Point mutations in a minibinder against a Thorarchaeota Roadblock/LAMTOR2 protein

The target, a Roadblock/LAMTOR2 domain-containing protein from a Thorarchaeota archaeon (possibly one domain of it): MSTVIGDEWKSLFENNPGFQAFAVCKDGVIIWQTTNWDLVNEAKELAQAPDAAAQSVQVNKVKYSRVASSQESYIGTSGGDEGHFLMTLVQGKTWLMALVAPESLPELAIIDLSRSAIRLIDKV

The starting binder, 65 residues long: MITLEELKELFKKYDIKDEYLLDIIDEYGGERAKIAFKEFLKEGFKNTEEDYRVLLRYVNIYKNR

The two are predicted to dock like this:
């Protein structure tokens, strides 16, 4: 499980170096995260944001305002150097969560994250 | 600027037959989303089931914007 997730993170970052942080949340619990952020206490609330079409989320004390969302994905952006927060569904209640650099296009990054989510179906 | 005709040509070029997806991207996508979609097709679209699942997720984000 963790080797599969780590390999996917490596592949995602190699394809799009604009990704700055990555996590997998299963049933409201972080099962994997990069060492440069800690989502453990926020995970349950973040996992509800796509369904709620939350107008904003807090991620490590940074506010990201909703740009777009669906039952399967969430795009939030900060107003400054903190970049973009992305979520996309693997399956069931398993979410990928990522931070993307402010200079990156979040509309393209969500495509890359979605590919990772689909590749992880039945593997996490 | 990406027009509806340009989107139609991209769908034809990559053999994407789903007119529903075309309508949603055109109506709801906005310019930045259309640019990202064009880049997705040019850089990686192989017309596989994985690619279509990605495309569907992408379209769904914007129909509820």

The site combined a helical stretch of the target, from P106 to R119, with strand residues including A68, S73, I75 and T88 to V90, and loop residues such as E72 and L105. It offered greasy side chains (L108, I110, I111, I118) mixed with charged ones (E107, D112, R115), and the binder met it with its third and fourth helices. All structures and binding effects here came from computer models, so none should be taken as an experimental result. Each mutant was made from, and compared with, the best design up to that point, called the parent sequence.

Mutant 1 was R57S. In the binder's fourth helix, R57 hydrogen-bonded to the target's T88 and the backbone of L89 and V90, and lay against I118. The mutant ranked far lower than the parent sequence, and the binder could no longer be placed reliably on the target. Serine can hydrogen-bond, but it was probably much too short to reach the strand or cover I118.

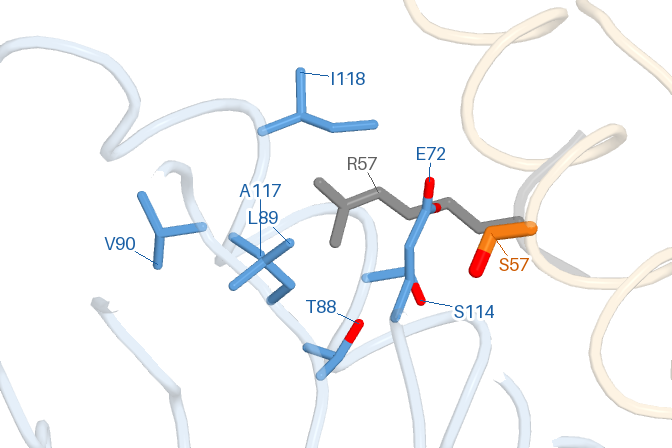
R57S near target T88, L89, V90 and I118, with the old side chain in gray, the new one in orange and target residues in blue. The close-ups each come from a single predicted structure, whose polar contacts are dashed; the text counts only contacts that most of the models share.

Mutant 2, R57W, put a large aromatic side chain in place of the same arginine, with its bonds to the target strand and its contact with I118. This was predicted to destabilize the complex severely, and no trustworthy binding arrangement emerged. Tryptophan has plenty of bulk, but its rigid ring and single donor likely could not imitate a flexible chain ending in several hydrogen-bond donors.

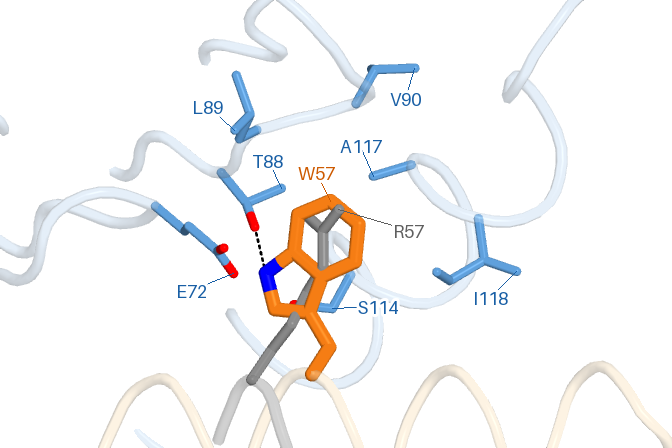
R57W with target T88, L89, V90 and I118.

Mutant 3 was Y58K, at the next position of the fourth helix, where the binder's tyrosine rested on the target's I110 and I111. A large reduction in affinity was expected, and the position of the binder became uncertain. Lysine presumably gave up the broad face of the ring while bringing a charge onto a greasy patch, where shedding water is costly.

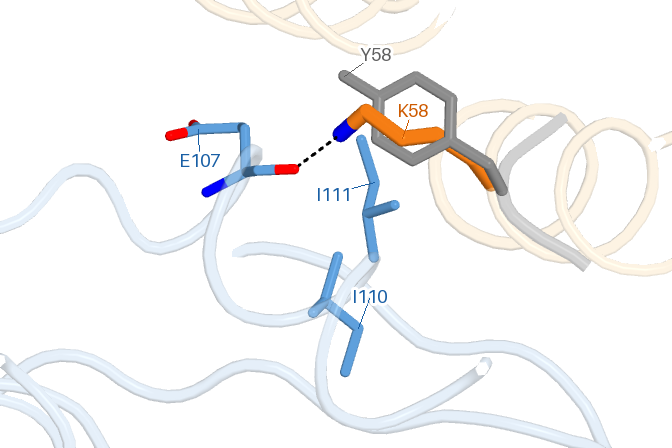
Y58K beside target E107, I110 and I111.

Mutant 4, Y58F, removed only the hydroxyl from that tyrosine over I110 and I111. It ranked higher and became the parent sequence. F58 lay against I111, although the I110 contact dropped out in this model, and binder E39 gained a contact with target L108. The hydroxyl had no evident bonding partner on the target, so a purely nonpolar ring may have been easier to bury. That reading also fitted the lysine result.

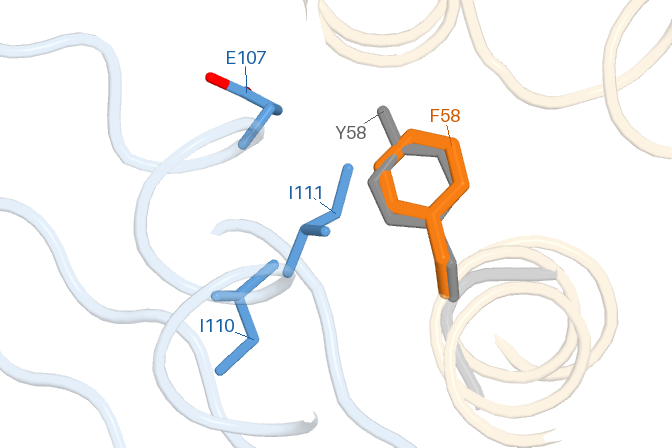
Y58F beside target E107, I110 and I111.

Mutant 5 was I61D. One turn further along the fourth helix, I61 sat among the target's A68, S69, S73, I75 and I110, where the strands met the helix. The mutation was predicted to be strongly destabilizing, leaving no dependable model of the complex. Aspartate probably lost the hydrophobic packing and put a negative charge in a pocket with no positive residue to compensate.

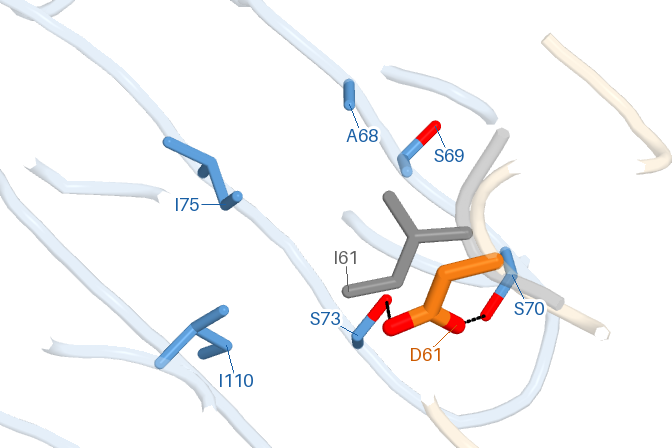
I61D among target A68, S69, S73, I75 and I110.

Mutant 6, I61Y, offered a tyrosine to the same pocket, replacing the isoleucine between A68, S69, S73, I75 and I110. It ranked far below the parent sequence, with no convincing placement of the binder. The long, flat ring may simply have been too big or the wrong shape for the space.

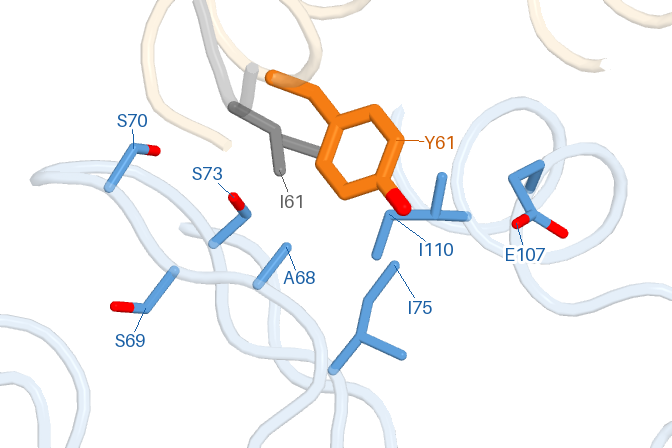
I61Y among target A68, S69, S73, I75 and I110.

Mutant 7 was I61L, which exchanged the isoleucine in that pocket for its isomer. The mutation was expected to enhance affinity and was carried forward alongside Y58F. L61 kept the contacts with A68, S69, S73 and I110 but not I75, while binder I35 now touched target L105. Leucine preserved the size and greasiness that aspartate and tyrosine had altered. Because it branches further from the backbone, it is also more comfortable in a helix than isoleucine, which may have contributed.

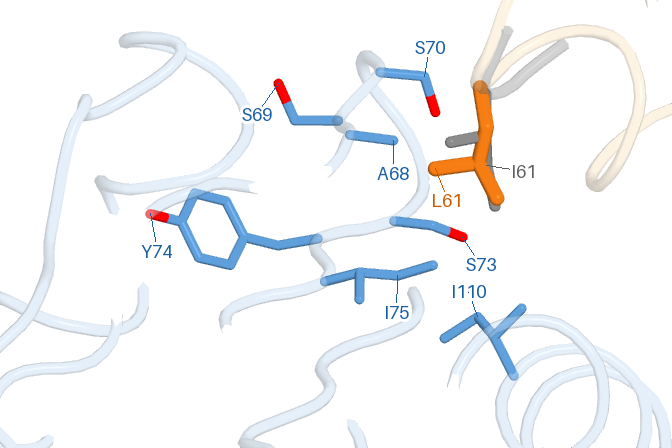
I61L among target A68, S69, S73, I75 and I110.

Mutant 8, R32H, changed a residue in the binder's third helix. R32 lay along the target's L105, P106 and E107 and formed a salt bridge with E107. This mutant ranked lower and was not kept. H32 still touched L105 and E107, but the salt bridge and the P106 contact were gone. Histidine is shorter and mostly uncharged at neutral pH, so it probably preserved some packing without replacing the attraction to E107.

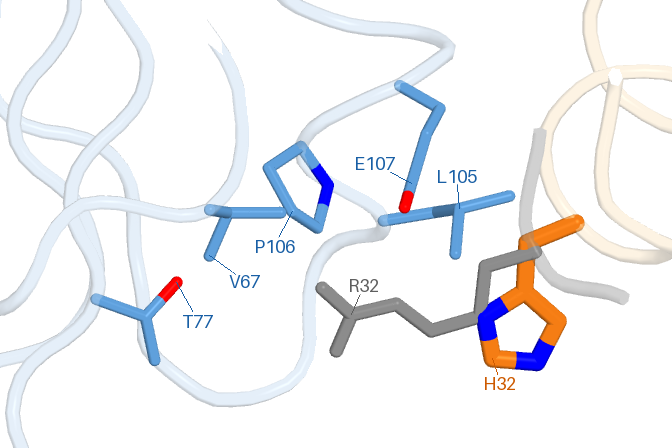
R32H next to target L105, P106 and E107.

Mutant 9 was R57F. In the current parent sequence, R57 hydrogen-bonded to the target's T88 and the L89 backbone and still leaned on I118. Affinity was expected to fall sharply, and the model could not settle on how the binder sat. A phenylalanine side chain cannot donate conventional hydrogen bonds. Taken with serine and tryptophan, it suggested that this position needed long reach and a polar tip together.

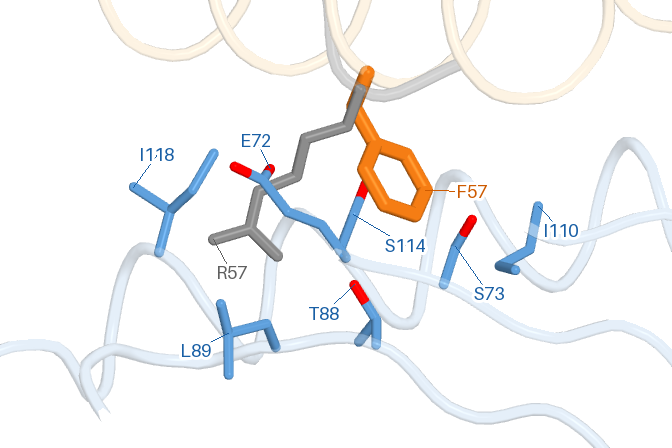
R57F with target T88, L89, S114 and I118.

Mutant 10, A33Y, enlarged a third-helix alanine that only grazed the target's E107. The complex was predicted to be much less stable. Y33 found no consistent partner on the target, and the interface shifted. Binder R32 and I35 lost their contacts with L105, and E50 lost its salt bridge to R115. New contacts from binder F40 to R115, E50 to I118 and R57 to E72 evidently did not make up for this. The ring may have crowded its neighbors and moved the helix.

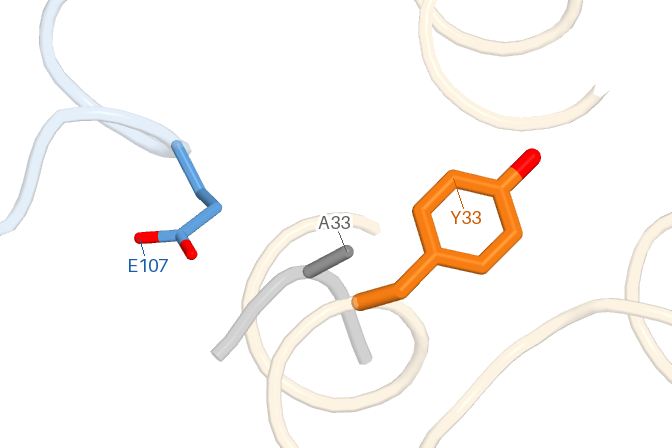
A33Y near target E107.

Mutant 11 was D51Y. In the fourth helix, D51 shared with binder E50 the job of forming salt bridges to the target's R115. The mutant ranked much lower. Y51 made no lasting target contact. Binder E43 picked up a salt bridge to R115, F45 also touched that arginine, and L61 reached I75, but the contacts from R32 to P106, I35 to L105 and F58 to E107 disappeared. The aspartate seemed to help hold the binder in register, in a way that a different acid pairing with R115 did not replace.

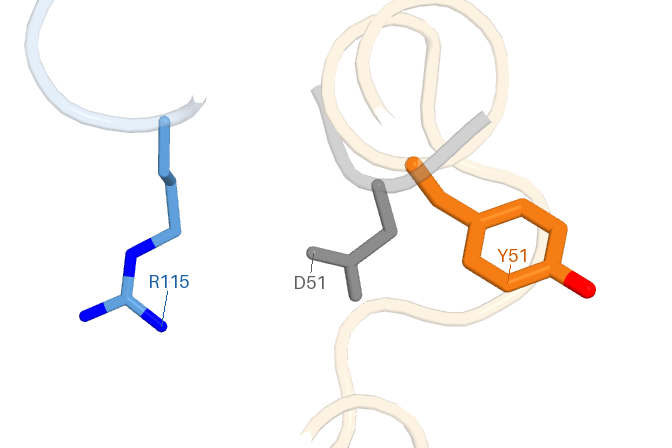
D51Y near target R115.

Mutant 12, A36P, replaced a third-helix alanine that fitted against the target's E107 and L108. A large destabilization of the complex was predicted. P36 kept both contacts, but binder R32 came away from L105 and P106, and I35 from L105. Contacts appeared further off, from binder L61 to I75, Y62 to E107 and R65 to A68. Proline lacks the backbone NH that a helix relies on, so it probably distorted the preceding turn despite fitting locally.

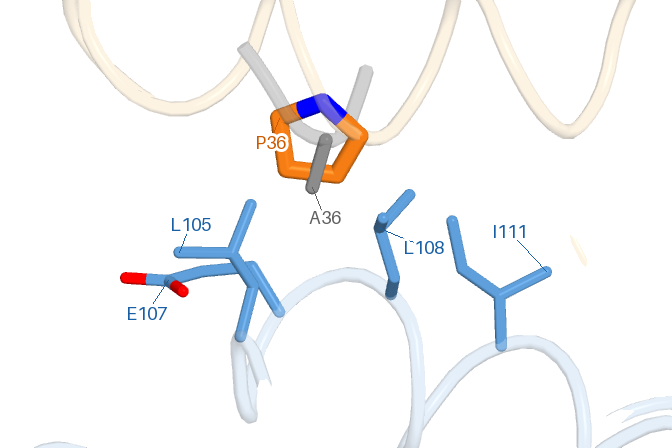
A36P against target L105, E107, L108 and I111.

Mutant 13 was L61E, at the binder leucine that nestled among the target's A68, S69, S73 and I110. It was expected to reduce affinity greatly, and no reliable bound structure was obtained. Glutamate is fairly close to leucine in size, so the likelier problem was burying a carboxylate, as with aspartate earlier.

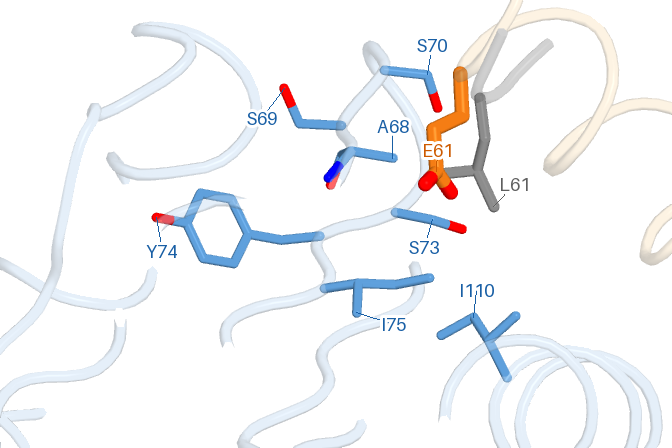
L61E, overlaid on the pose of the parent sequence, among target A68, S69, S73, I75 and I110.

Mutant 14, D23Y, lay in the binder's second helix, where the aspartate had no regular contact with the target. It ranked higher, and joined Y58F and I61L in the parent sequence. Y23 also stayed clear of the target, so the contacts did not explain the gain. An effect on the binder's own fold or overall charge was possible, but that was only a guess.

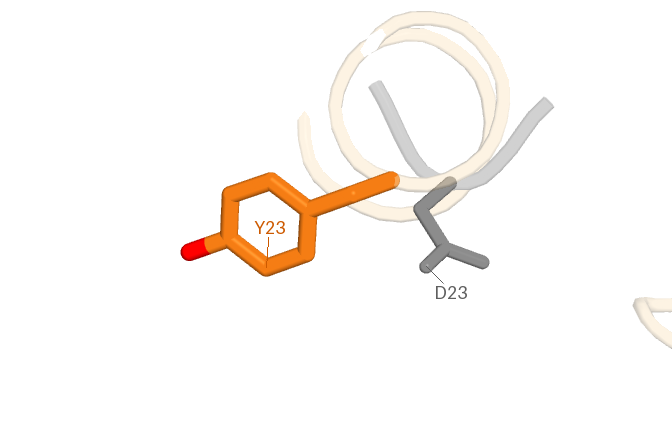
D23Y, with no target residue close enough to be drawn.

Mutant 15 was R65W. The binder's C-terminal arginine sat in a loop and just brushed the target's R66. The substitution was predicted to destabilize the complex substantially. W65 did make new contacts, with target V67, A68 and I75, but binder F58 lost the ones it had with E107 and I110. Accommodating the tryptophan at the edge may have tilted the fourth helix away from more valuable packing in the center.

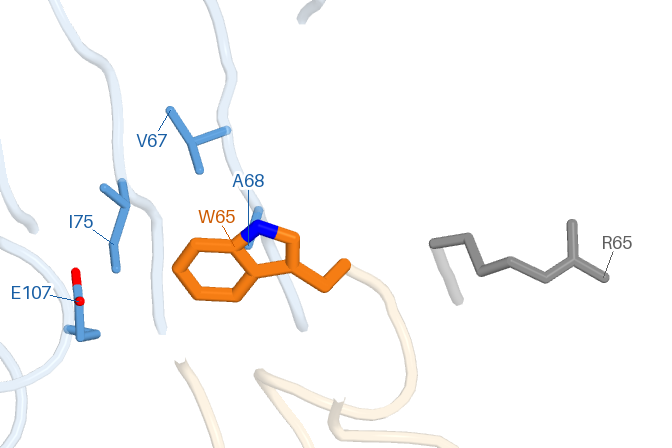
R65W near target V67, A68 and I75.

Mutant 16 was L61E again, now in the parent sequence carrying D23Y, where L61 still contacted the target's A68, S69, S73 and I110. It ranked far lower here too, and the binder's placement was once more unresolved. The distant tyrosine apparently did nothing to ease the cost of a charge in this pocket.

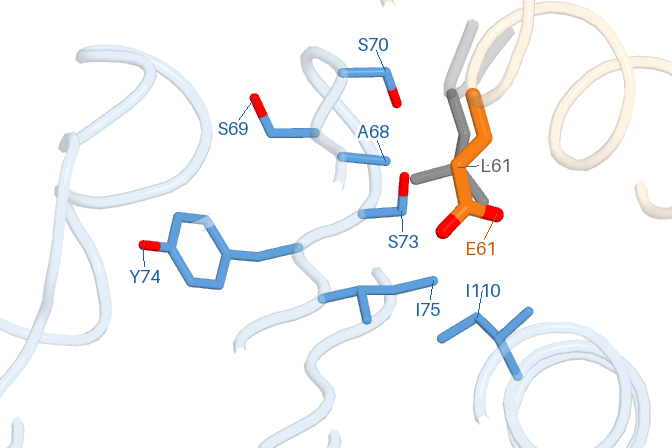
L61E in the D23Y background, among target A68, S69, S73, I75 and I110.

Mutant 17, A36R, put a long, positive side chain where the binder's alanine met the target's E107 and L108. Much weaker affinity was expected, and the model gave no credible arrangement of the two proteins. The nearby acids E107 and D112 might have made arginine look attractive, but the helix probably approached too closely to leave room for it. Together with proline, this pointed to a need for a small residue that also suited a helix.

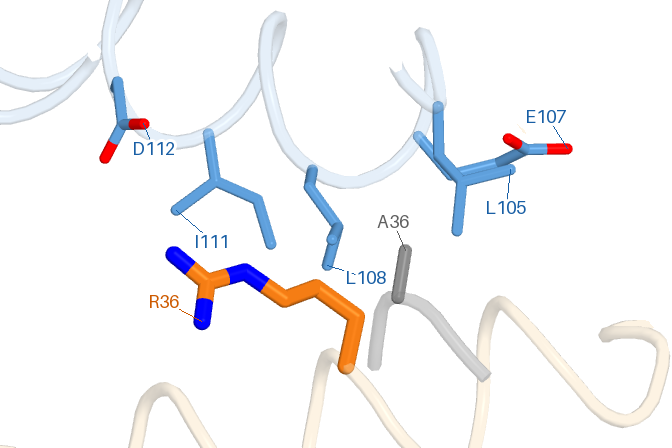
A36R against target E107, L108, I111 and D112.

The best design overall was D23Y+Y58F+I61L. It ranked far higher than the starting binder, and its interface was predicted with confidence.

Its sequence: MITLEELKELFKKYDIKDEYLLYIIDEYGGERAKIAFKEFLKEGFKNTEEDYRVLLRFVNLYKNR

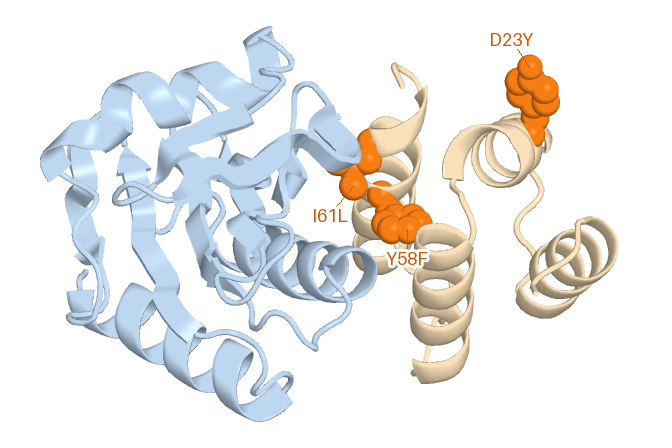
The final complex, with the target in pale blue, the binder in pale orange and the side chains that differ from the start as orange spheres.

For this target, the predictions favored a snug nonpolar center. That meant an unadorned aromatic ring at binder position 58, over the target's I110 and I111, and a medium aliphatic residue at 61, preferably leucine, in the pocket formed by A68, S69, S73 and I110. Position 36 was best left as a small, helix-friendly alanine against E107 and L108. Binder F40 and V54 added packing on I111, though neither was varied.

Around that center, the predictions favored specific polar partners: binder R57 reaching T88 and the L89 backbone, R32 paired with E107, and D51 paired with R115. The untested E50 salt bridge to R115 and N60 hydrogen bond to E72 also persisted, while binder E43 ended up near the like-charged D112, a possible repulsion that was never explored. Tyrosine at 23 was favored without touching the target. The changes to avoid were charges at 58 or 61, bulky side chains at 33, 36 or 61, proline at 36, tryptophan at 65, and giving up R32, D51 or R57.